Target, a TetR family transcriptional regulator from Pseudomonas: MAFDRTQQLEQALLAVIAAATKMGVSSDALCAEAVGGLMADRNWQWSLSEHKHGAADEIEEALTKYLLAGVAKSPPTYRESPLL

Starting antibody Fv: VH: EVQLQESGPSLVKPSQTLSLTCSVTGDSVTSGRDSWIRKFPGNKLEYMGYILDGGLKAYHPSLKSRISITRDTSKNQYYLQLNSVTTEDTATYYCARSGRHYWGQGTSVTVSS VL: DIVLTQSPATLSVTPGDSVSLSCRASQSFMGFVHWYQQKSHESPRLLIKYISSRMSGIPSRFSGSGSGTDFTLSINSVETEDFGMYFCQQSYAPLYTFGGGTKLEIK

Folding the sequences together gives this model.
């Protein structure tokens, strides 16, 4: 149960990152804004200060996993605009 | 309290395999990022690699396919194997986890004939 | 991969001085820069995560800032226990890298 929930939350986070990228938001900009919001912890009513580092670490890990999977999919070899 | 301790040989001959163990207490290795970092003579740090939840791994390209990082959840340990060592692998080796907040004390490894 | 260039390589100061340590990245990225201190015969200690967030127990004289390619660790009024090596580290790209380090030493 707890293990399945953790896997589901991670997959949900990865899906949100992927969807934002398809909408033209670069994955690093998205994740950096999210981490910045967690560190400022008064910007979001649902954000709890005792969880900010743990939540930021989950975002860091998800960005890493997203980028590793993106490399495996063999993206174009020339530089592309993140807004495509 | 989370504690990490490196163990393994302090002297390894060239061309042999370096095998190190990180033993974890106060936390479980079933989840999290489990990393190996080394410090060369001259105070240079190298992030050797890590293993994530779900088994994804990333390794330093200079270590190519001679490095392996694995974990054993039943022993609450994770491991470094570095094949075909040379004198340039002489370093202090650290294990680290929980976003690099927890570090072992480090173990000095000399590669010499 | 991302190269982090730290400057200066050595910084000699008197306790009470305020200093800034530079970390410059080879390409622009956002957010995933961290700072470590390492004293002689000790393991690295994480000071600051995500550019500016101090870890628990780190004195307020340490602060971090930066964006794009330029990141800074500042130490306001250096104390004798602050001497040692300082490293920046990035976790944006899957191959994590450290800067070459800055040695903070007593003048």
């Amino acid at each position: 149960m707890a293990f399945d929930r953790t896997q589901q939350l991670e997959q949900a986070l990865l899906a949100v990152i992927a969807a934002a990228t398809k909408m033209g938001v670069s994955s690093d900009a998205l994740c950096a804004e999210a981490v910045g919001g967690l560190m400022a912890d008064r910007n979001w009513q649902w954000s709890l200060s005792e969880h900010k580092h743990g939540a930021a670490d989950e975002i860091e890990e998800a960005l890493t996993k997203y980028l590793l999977a993106g490399v495996a999919k063999s993206p174009p070899t020339y530089r592309e605009s993140p807004l495509l | 309290e989370v504690q990490l301790q490196e163990s393994g040989p302090s002297l390894v001959k060239p061309s042999q395999t370096l095998s190190l163990t990180c033993s974890v207490t106060g936390d479980s290795v079933t989840s999290g990022r489990d990393s190996w970092i080394r410090k060369f003579p001259g105070n240079k740090l190298e992030y050797m690699g890590y293993i994530l939840d779900g088994g994804l791994k990333a390794y330093h390209p200079s270590l190519k396919s001679r490095i392996s990082i694995t974990r054993d959840t039943s022993k609450n340990q994770y491991y470094l194997q570095l094949n075909s060592v040379t004198t340039e692998d002489t370093a202090t080796y650290y294990c680290a986890r929980s976003g690099r907040h927890y570090w072992g004390q480090g173990t000095s490894v000399t590669v010499s004939s | 991969d991302i190269v982090l260039t730290q400057s200066p390589a050595t910084l000699s100061v008197t306790p009470g001085d305020s200093v800034s340590l530079s970390c410059r990245a080879s390409q622009s990225f956002m957010g995933f820069v961290h700072w470590y201190q390492q004293k002689s015969h000790e393991s690295p200690r994480l000071l600051i995560k995500y550019i500016s967030s101090r870890m628990s127990g780190i004195p307020s004289r340490f602060s971090g800032s930066g964006s794009g390619t330029d990141f800074t660790l500042s130490i306001n009024s250096v104390e004798t226990e602050d001497f040692g090596m300082y490293f920046c580290q990035q976790s944006y790209a899957p191959l994590y890298t450290f800067g070459g380090g800055t040695k903070l030493e007593i003048k």

The site is mostly helical. One stretch of the target offers Asp28, Ala32 and Val35; another runs from acidic Asp57, Glu60 and Glu61 through Thr64 and Lys65 to Leu67 and Leu68. Binder residues are marked HC (heavy chain) or LC (light chain) and numbered sequentially along each chain, and unmarked residues are the target's. Every structure and every effect on binding here is a computational prediction, not a measurement. Each variant is compared with the baseline, the best design so far.

## Variant 1

Problem: Determine whether predicted binding rises after LC p.Pro94Leu.

Solution: No, it stays flat, and the baseline stands. In CDR-L3, LC Pro94 rests against Leu67 and Leu68. Leucine keeps both and also reaches Thr64 and Glu80, but LC His34 loses its hydrogen bond to Glu60 and LC Phe32 leaves Leu63. The gains and losses may cancel.

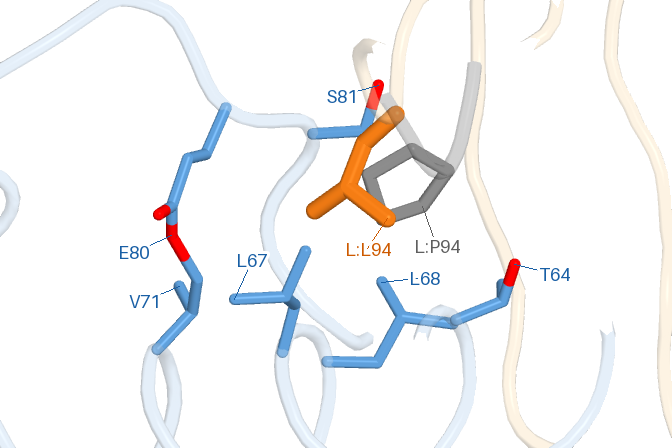
LC p.Pro94Leu near Thr64, Leu67, Leu68 and Glu80, with the old side chain gray, the new one orange and target residues blue. Here and below, any dashes link polar atoms that lie close in one sampled model; the text follows the consensus of the predictions, so the two can differ.

## Variant 2

Problem: Suppose HC p.Gly99Ala and LC p.Arg54Tyr were present. Would the antibody be a poorer predicted binder?

Solution: No, about as good as before, so neither is kept. HC Gly99 in CDR-H3 only grazes Asp57, and alanine grazes Asp57 and Glu60. LC position 54 in CDR-L2 merely brushes His53 with either side chain. Such marginal contacts probably count for little.

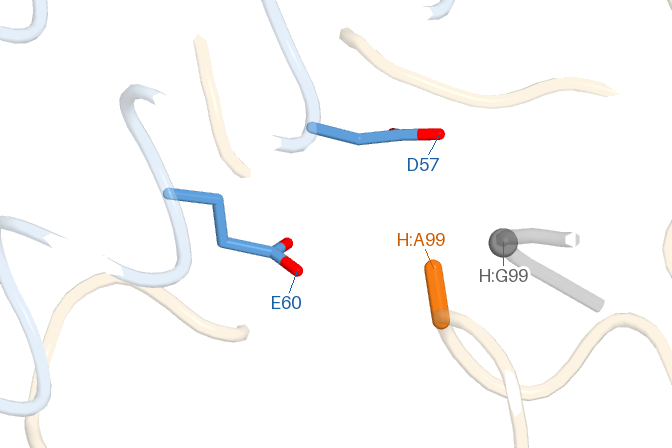
HC p.Gly99Ala beside Asp57 and Glu60.

## Variant 3

Problem: Identify the predicted impact of LC p.Tyr50Arg/p.Tyr92Thr on binding strength.

Solution: It decreases sharply, and the pair is dropped. LC Tyr50 in CDR-L2 lies against Val35, Met39, Ala56 and Glu60, with hydrogen bonds to Asp57 and the Ala56 backbone. LC Tyr92 in CDR-L3 covers Asp28 and Leu63. The variant cannot be placed reliably, so its contacts are unknown. Arginine might seem suited to an acidic patch, but it probably cannot replace a ring that both packs and bonds. Either swap could be responsible.

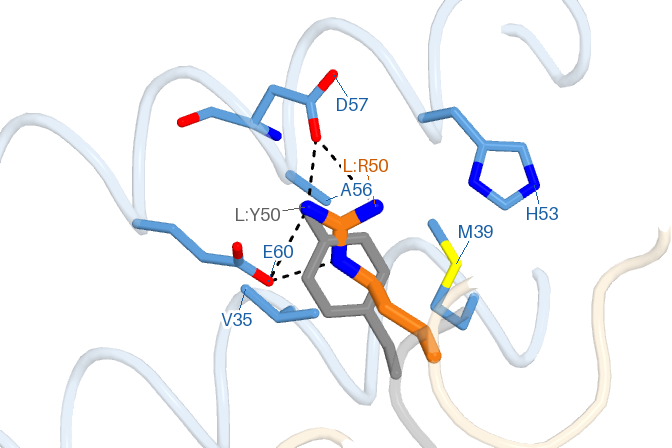
LC p.Tyr50Arg with Val35, Met39, Ala56, Asp57 and Glu60.

## Variant 4

Problem: Is LC p.Gly31Asn likely to strengthen predicted binding?

Solution: Yes, likely, and this becomes the baseline. LC Gly31 in CDR-L1 hardly reaches Ala32. Asparagine hydrogen-bonds to the Ala32 backbone and sits against Ala32 and Val35. LC Phe32 gives up Val35, while LC Met30 gains Asp28 and Ala32. This lone swap earns the credit, plausibly because a small amide fills empty space and finds a bonding partner.

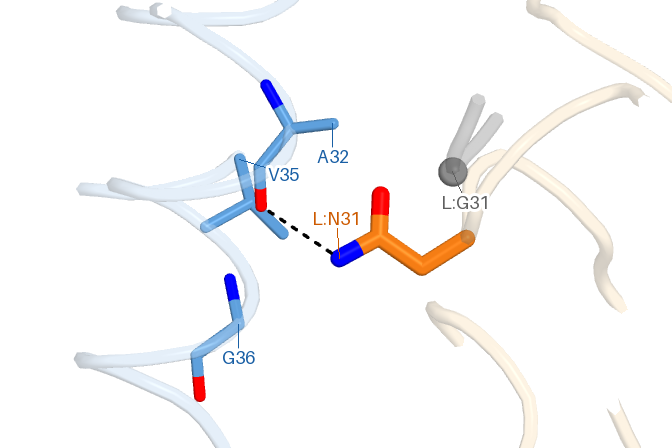
LC p.Gly31Asn beside Ala32, Val35 and Gly36.

## Variant 5

Problem: Determine whether modelled binding rises after HC p.Leu56Ser.

Solution: No, it holds level, and leucine stays. HC Leu56 in CDR-H2 leans on Lys65 and Leu68, whereas serine makes no lasting contact. Meanwhile HC Arg33 gains a salt bridge to Glu61, and an unfavorable approach between HC Asp53 and Glu61 disappears. Either the packing matters little or the better charge arrangement offsets its loss.

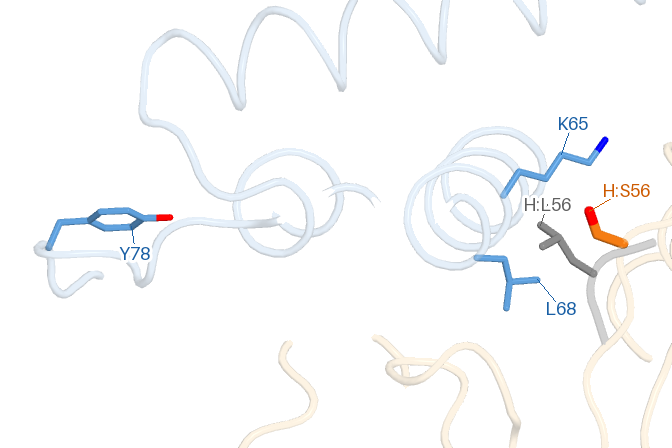
HC p.Leu56Ser near Lys65, Leu68 and Tyr78.

## Variant 6

Problem: Suppose LC p.Phe32Met/p.Lys49Val were present. Would the antibody be expected to bind more poorly?

Solution: Yes, more poorly, so the baseline holds. LC Phe32 in CDR-L1 spans Cys31, Ala32, Glu60 and Leu63; methionine retains only the last two. Framework LC Lys49 forms a salt bridge with Asp57, which valine trades for contact with His53. HC Arg100 picks up Asp57, apparently without making up the difference. Lost packing and lost charge may both contribute.

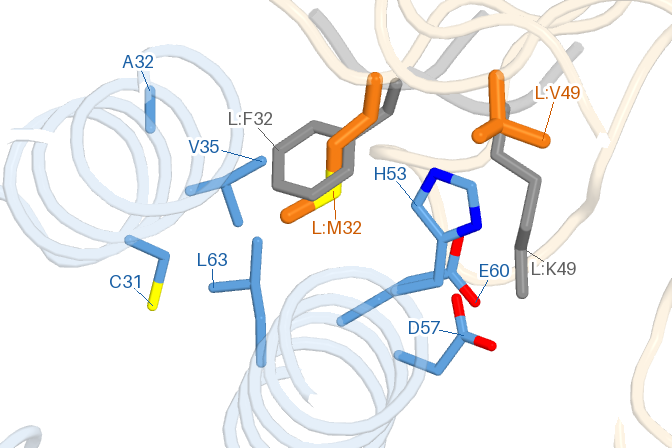
LC p.Phe32Met/p.Lys49Val with Cys31, Ala32, His53, Asp57, Glu60 and Leu63.

## Variant 7

Problem: Identify the computed impact of HC p.Tyr59Asn on binding strength.

Solution: It is essentially unaffected, and the swap is not kept. Neither side chain at this CDR-H2 position holds a steady contact with the target, which probably explains the indifference. HC Leu52 newly touches Glu61, to no evident benefit.

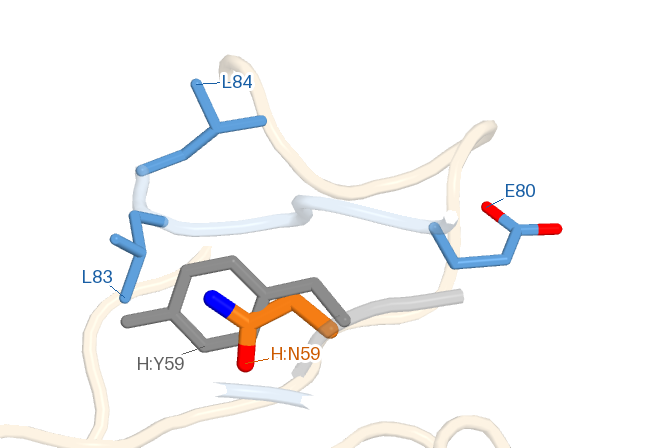
HC p.Tyr59Asn with Glu80, Leu83 and Leu84.

## Variant 8

Problem: Is LC p.Phe32Val/p.Ser53Arg likely to strengthen modelled binding?

Solution: No, it probably weakens it greatly, and both are discarded. In the baseline, LC Phe32 bridges the two helical stretches, and LC Ser53 in CDR-L2 hydrogen-bonds to His53. The variant yields no trustworthy arrangement. Valine may be too short to stand in for the ring, and arginine may crowd His53, but the effects cannot be separated.

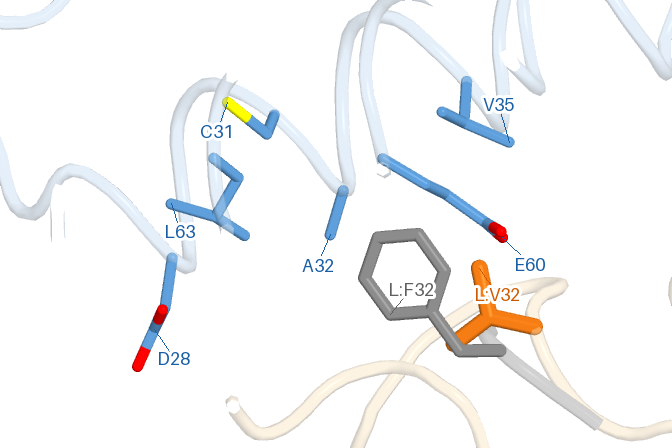
LC p.Phe32Val with Cys31, Ala32, Val35, Glu60 and Leu63.

## Variant 9

Problem: Determine whether predicted binding rises after HC p.Lys57Leu.

Solution: No, it stays flat, leaving the baseline unchanged. HC Lys57 in CDR-H2 only skims Leu68 and Glu80, and leucine skims Leu68 alone. The position seems too peripheral for charge or hydrophobicity to matter much.

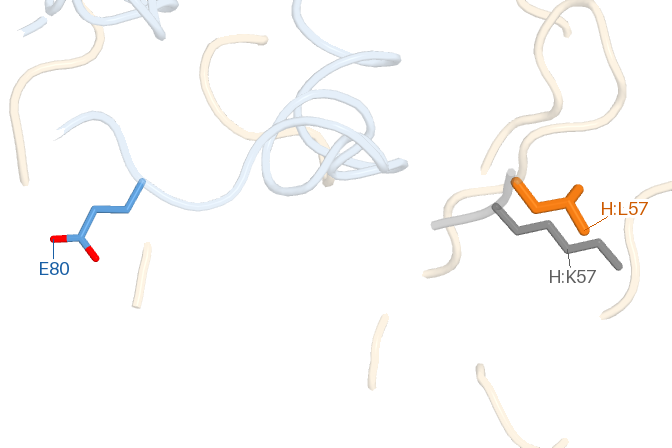
HC p.Lys57Leu near Glu80.

## Variant 10

Problem: Suppose HC p.Gly54Asn and LC p.Met30Phe were present. Would the antibody be a poorer predicted binder?

Solution: No, about as good as before, and the pair is set aside. HC Gly54 in CDR-H2 just brushes Tyr78; asparagine settles against Lys65, but HC Leu56 loses that same contact. In CDR-L1, phenylalanine covers Asp28, Ala29 and Ala32, as LC Met30 does. New polar links to Glu60 and Glu61 elsewhere bring no clear gain.

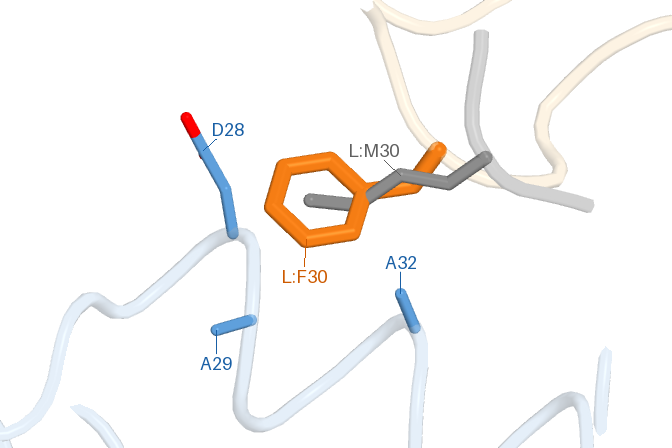
LC p.Met30Phe beside Asp28, Ala29 and Ala32.

## Variant 11

Problem: Identify the expected impact of HC p.Gly99Arg and LC p.Phe32Leu on binding strength.

Solution: It decreases, so neither is adopted. Where glycine grazed Asp57, HC Arg99 forms a salt bridge with Glu58. However, LC Leu32 touches only Val35 in place of the ring's broad footprint, the antibody shifts on the target, and LC Met30 loses its contacts. Replacing LC Phe32 has again accompanied a predicted loss, though always with a second swap.

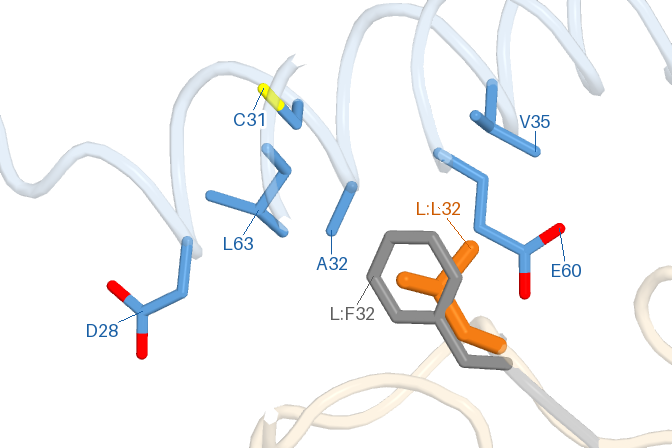
LC p.Phe32Leu with Cys31, Ala32, Val35, Glu60 and Leu63.

## Variant 12

Problem: Are HC p.Gly99Ser and LC p.Tyr92Leu likely to strengthen predicted binding?

Solution: Yes, likely, and both enter the baseline. HC Ser99 rests on Asp57, which glycine hardly reached. LC Leu92 keeps the tyrosine's packing on Asp28 but gives up its hydrogen bond there. Elsewhere, HC Arg33 bridges to Glu60 and LC Phe32 regains Val35. The pair may let the loops seat better, but neither swap can be credited alone.

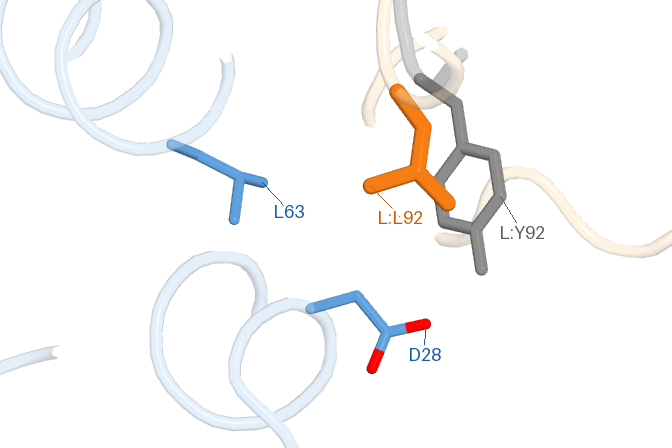
LC p.Tyr92Leu near Asp28 and Leu63.

## Variant 13

Problem: Determine whether computed binding rises after HC p.Leu52Val and LC p.Leu92Tyr.

Solution: No, it falls, and both leucines stay. HC Leu52 in CDR-H2 presses on Lys65; the shorter valine scarcely reaches it, and HC Asp53 loses its salt bridge to that lysine. LC Tyr92 restores the hydrogen bond to Asp28, which does not rescue the variant. The looser hold on Lys65, the returning tyrosine or both could be at fault.

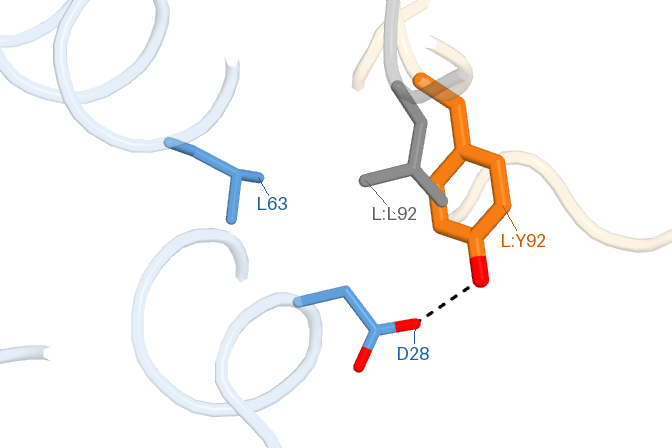
LC p.Leu92Tyr near Asp28 and Leu63.

## Variant 14

Problem: Suppose HC p.Ser98Thr and LC p.Met30Phe were present. Would the antibody be expected to bind more poorly?

Solution: No, about as well as before, and the baseline stands. HC position 98 in CDR-H3 makes no lasting target contact as serine or threonine, and LC Phe30 again matches methionine's contacts. HC Ser99 leaves Asp57 and HC Arg100 loses its bridge to Glu60, at no apparent cost.

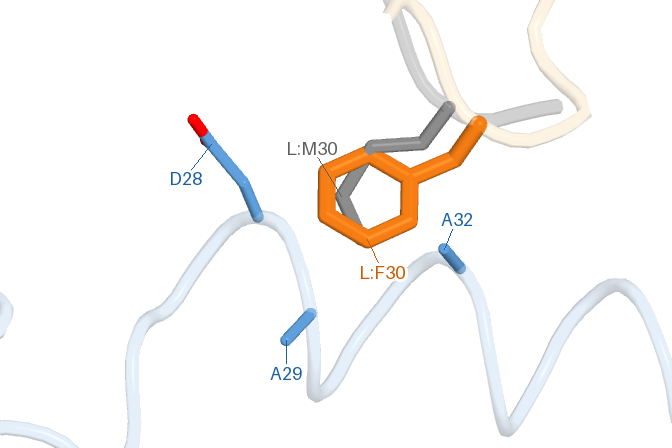
LC p.Met30Phe with Asp28, Ala29 and Ala32.

## Variant 15

Problem: Identify the predicted impact of LC p.Met30Phe/p.Tyr96Arg on binding strength.

Solution: It increases, and both swaps are kept. LC Phe30 covers the same residues as methionine. In CDR-L3, LC Arg96 preserves the tyrosine's hydrogen bond to Thr64 and adds packing there. HC Arg33 gains a bridge to Glu61, while LC His34 loses its bond to Glu60 and HC Ser99 leaves Asp57. Since LC Phe30 appeared in two neutral variants, arginine is the likelier contributor, though it is never tested alone. Its charge may suit this acidic surface, even without a salt bridge of its own.

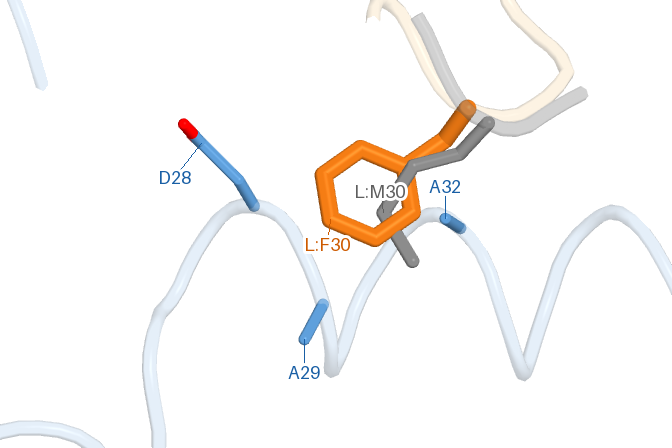
LC p.Met30Phe against Asp28, Ala29 and Ala32.

## What the target asks of a binder

The best design overall carries HC p.Gly99Ser and LC p.Met30Phe/p.Gly31Asn/p.Tyr92Leu/p.Tyr96Arg. It is predicted to bind far better than the start, with a confidently modelled interface.

Final sequence: VH: EVQLQESGPSLVKPSQTLSLTCSVTGDSVTSGRDSWIRKFPGNKLEYMGYILDGGLKAYHPSLKSRISITRDTSKNQYYLQLNSVTTEDTATYYCARSSRHYWGQGTSVTVSS VL: DIVLTQSPATLSVTPGDSVSLSCRASQSFFNFVHWYQQKSHESPRLLIKYISSRMSGIPSRFSGSGSGTDFTLSINSVETEDFGMYFCQQSLAPLRTFGGGTKLEIK

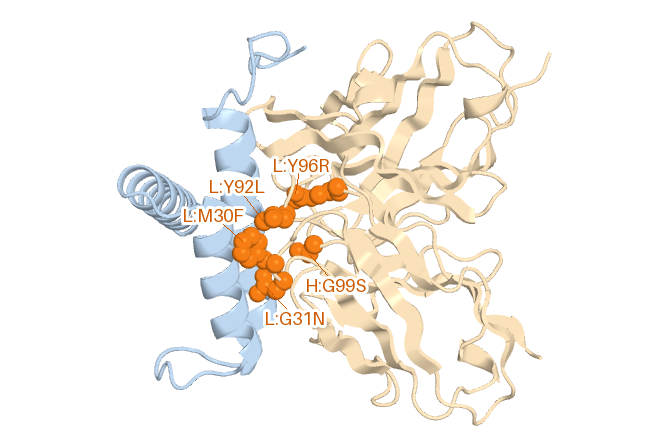
The final complex, with the target pale blue, the binder pale orange and side chains that differ from the start as orange spheres.

The predictions favor an interface carried largely by the light chain. Aromatic rings at LC 32 and LC 50 span the helices around Val35 and Glu60, and a small amide at LC 31 bonds to the Ala32 backbone. Nonpolar side chains suit LC 30, LC 92 and LC 94, while arginine at LC 96 engages Thr64.

The acidic stretch appears to want positive charges and hydrogen-bond donors: LC Lys49 for Asp57, LC Ser91 for Glu60 and HC Arg33 for Glu61. The best design also keeps LC Ser53 on His53, a small residue at HC 99, and HC Leu52 and HC Asp53 on Lys65.

The predictions argue against replacing LC Phe32 or LC Tyr50, shortening HC Leu52, or giving up packing for a new charge, although all that evidence comes from paired swaps. Changes at HC 56, 57, 59 and 98 offer little predicted gain.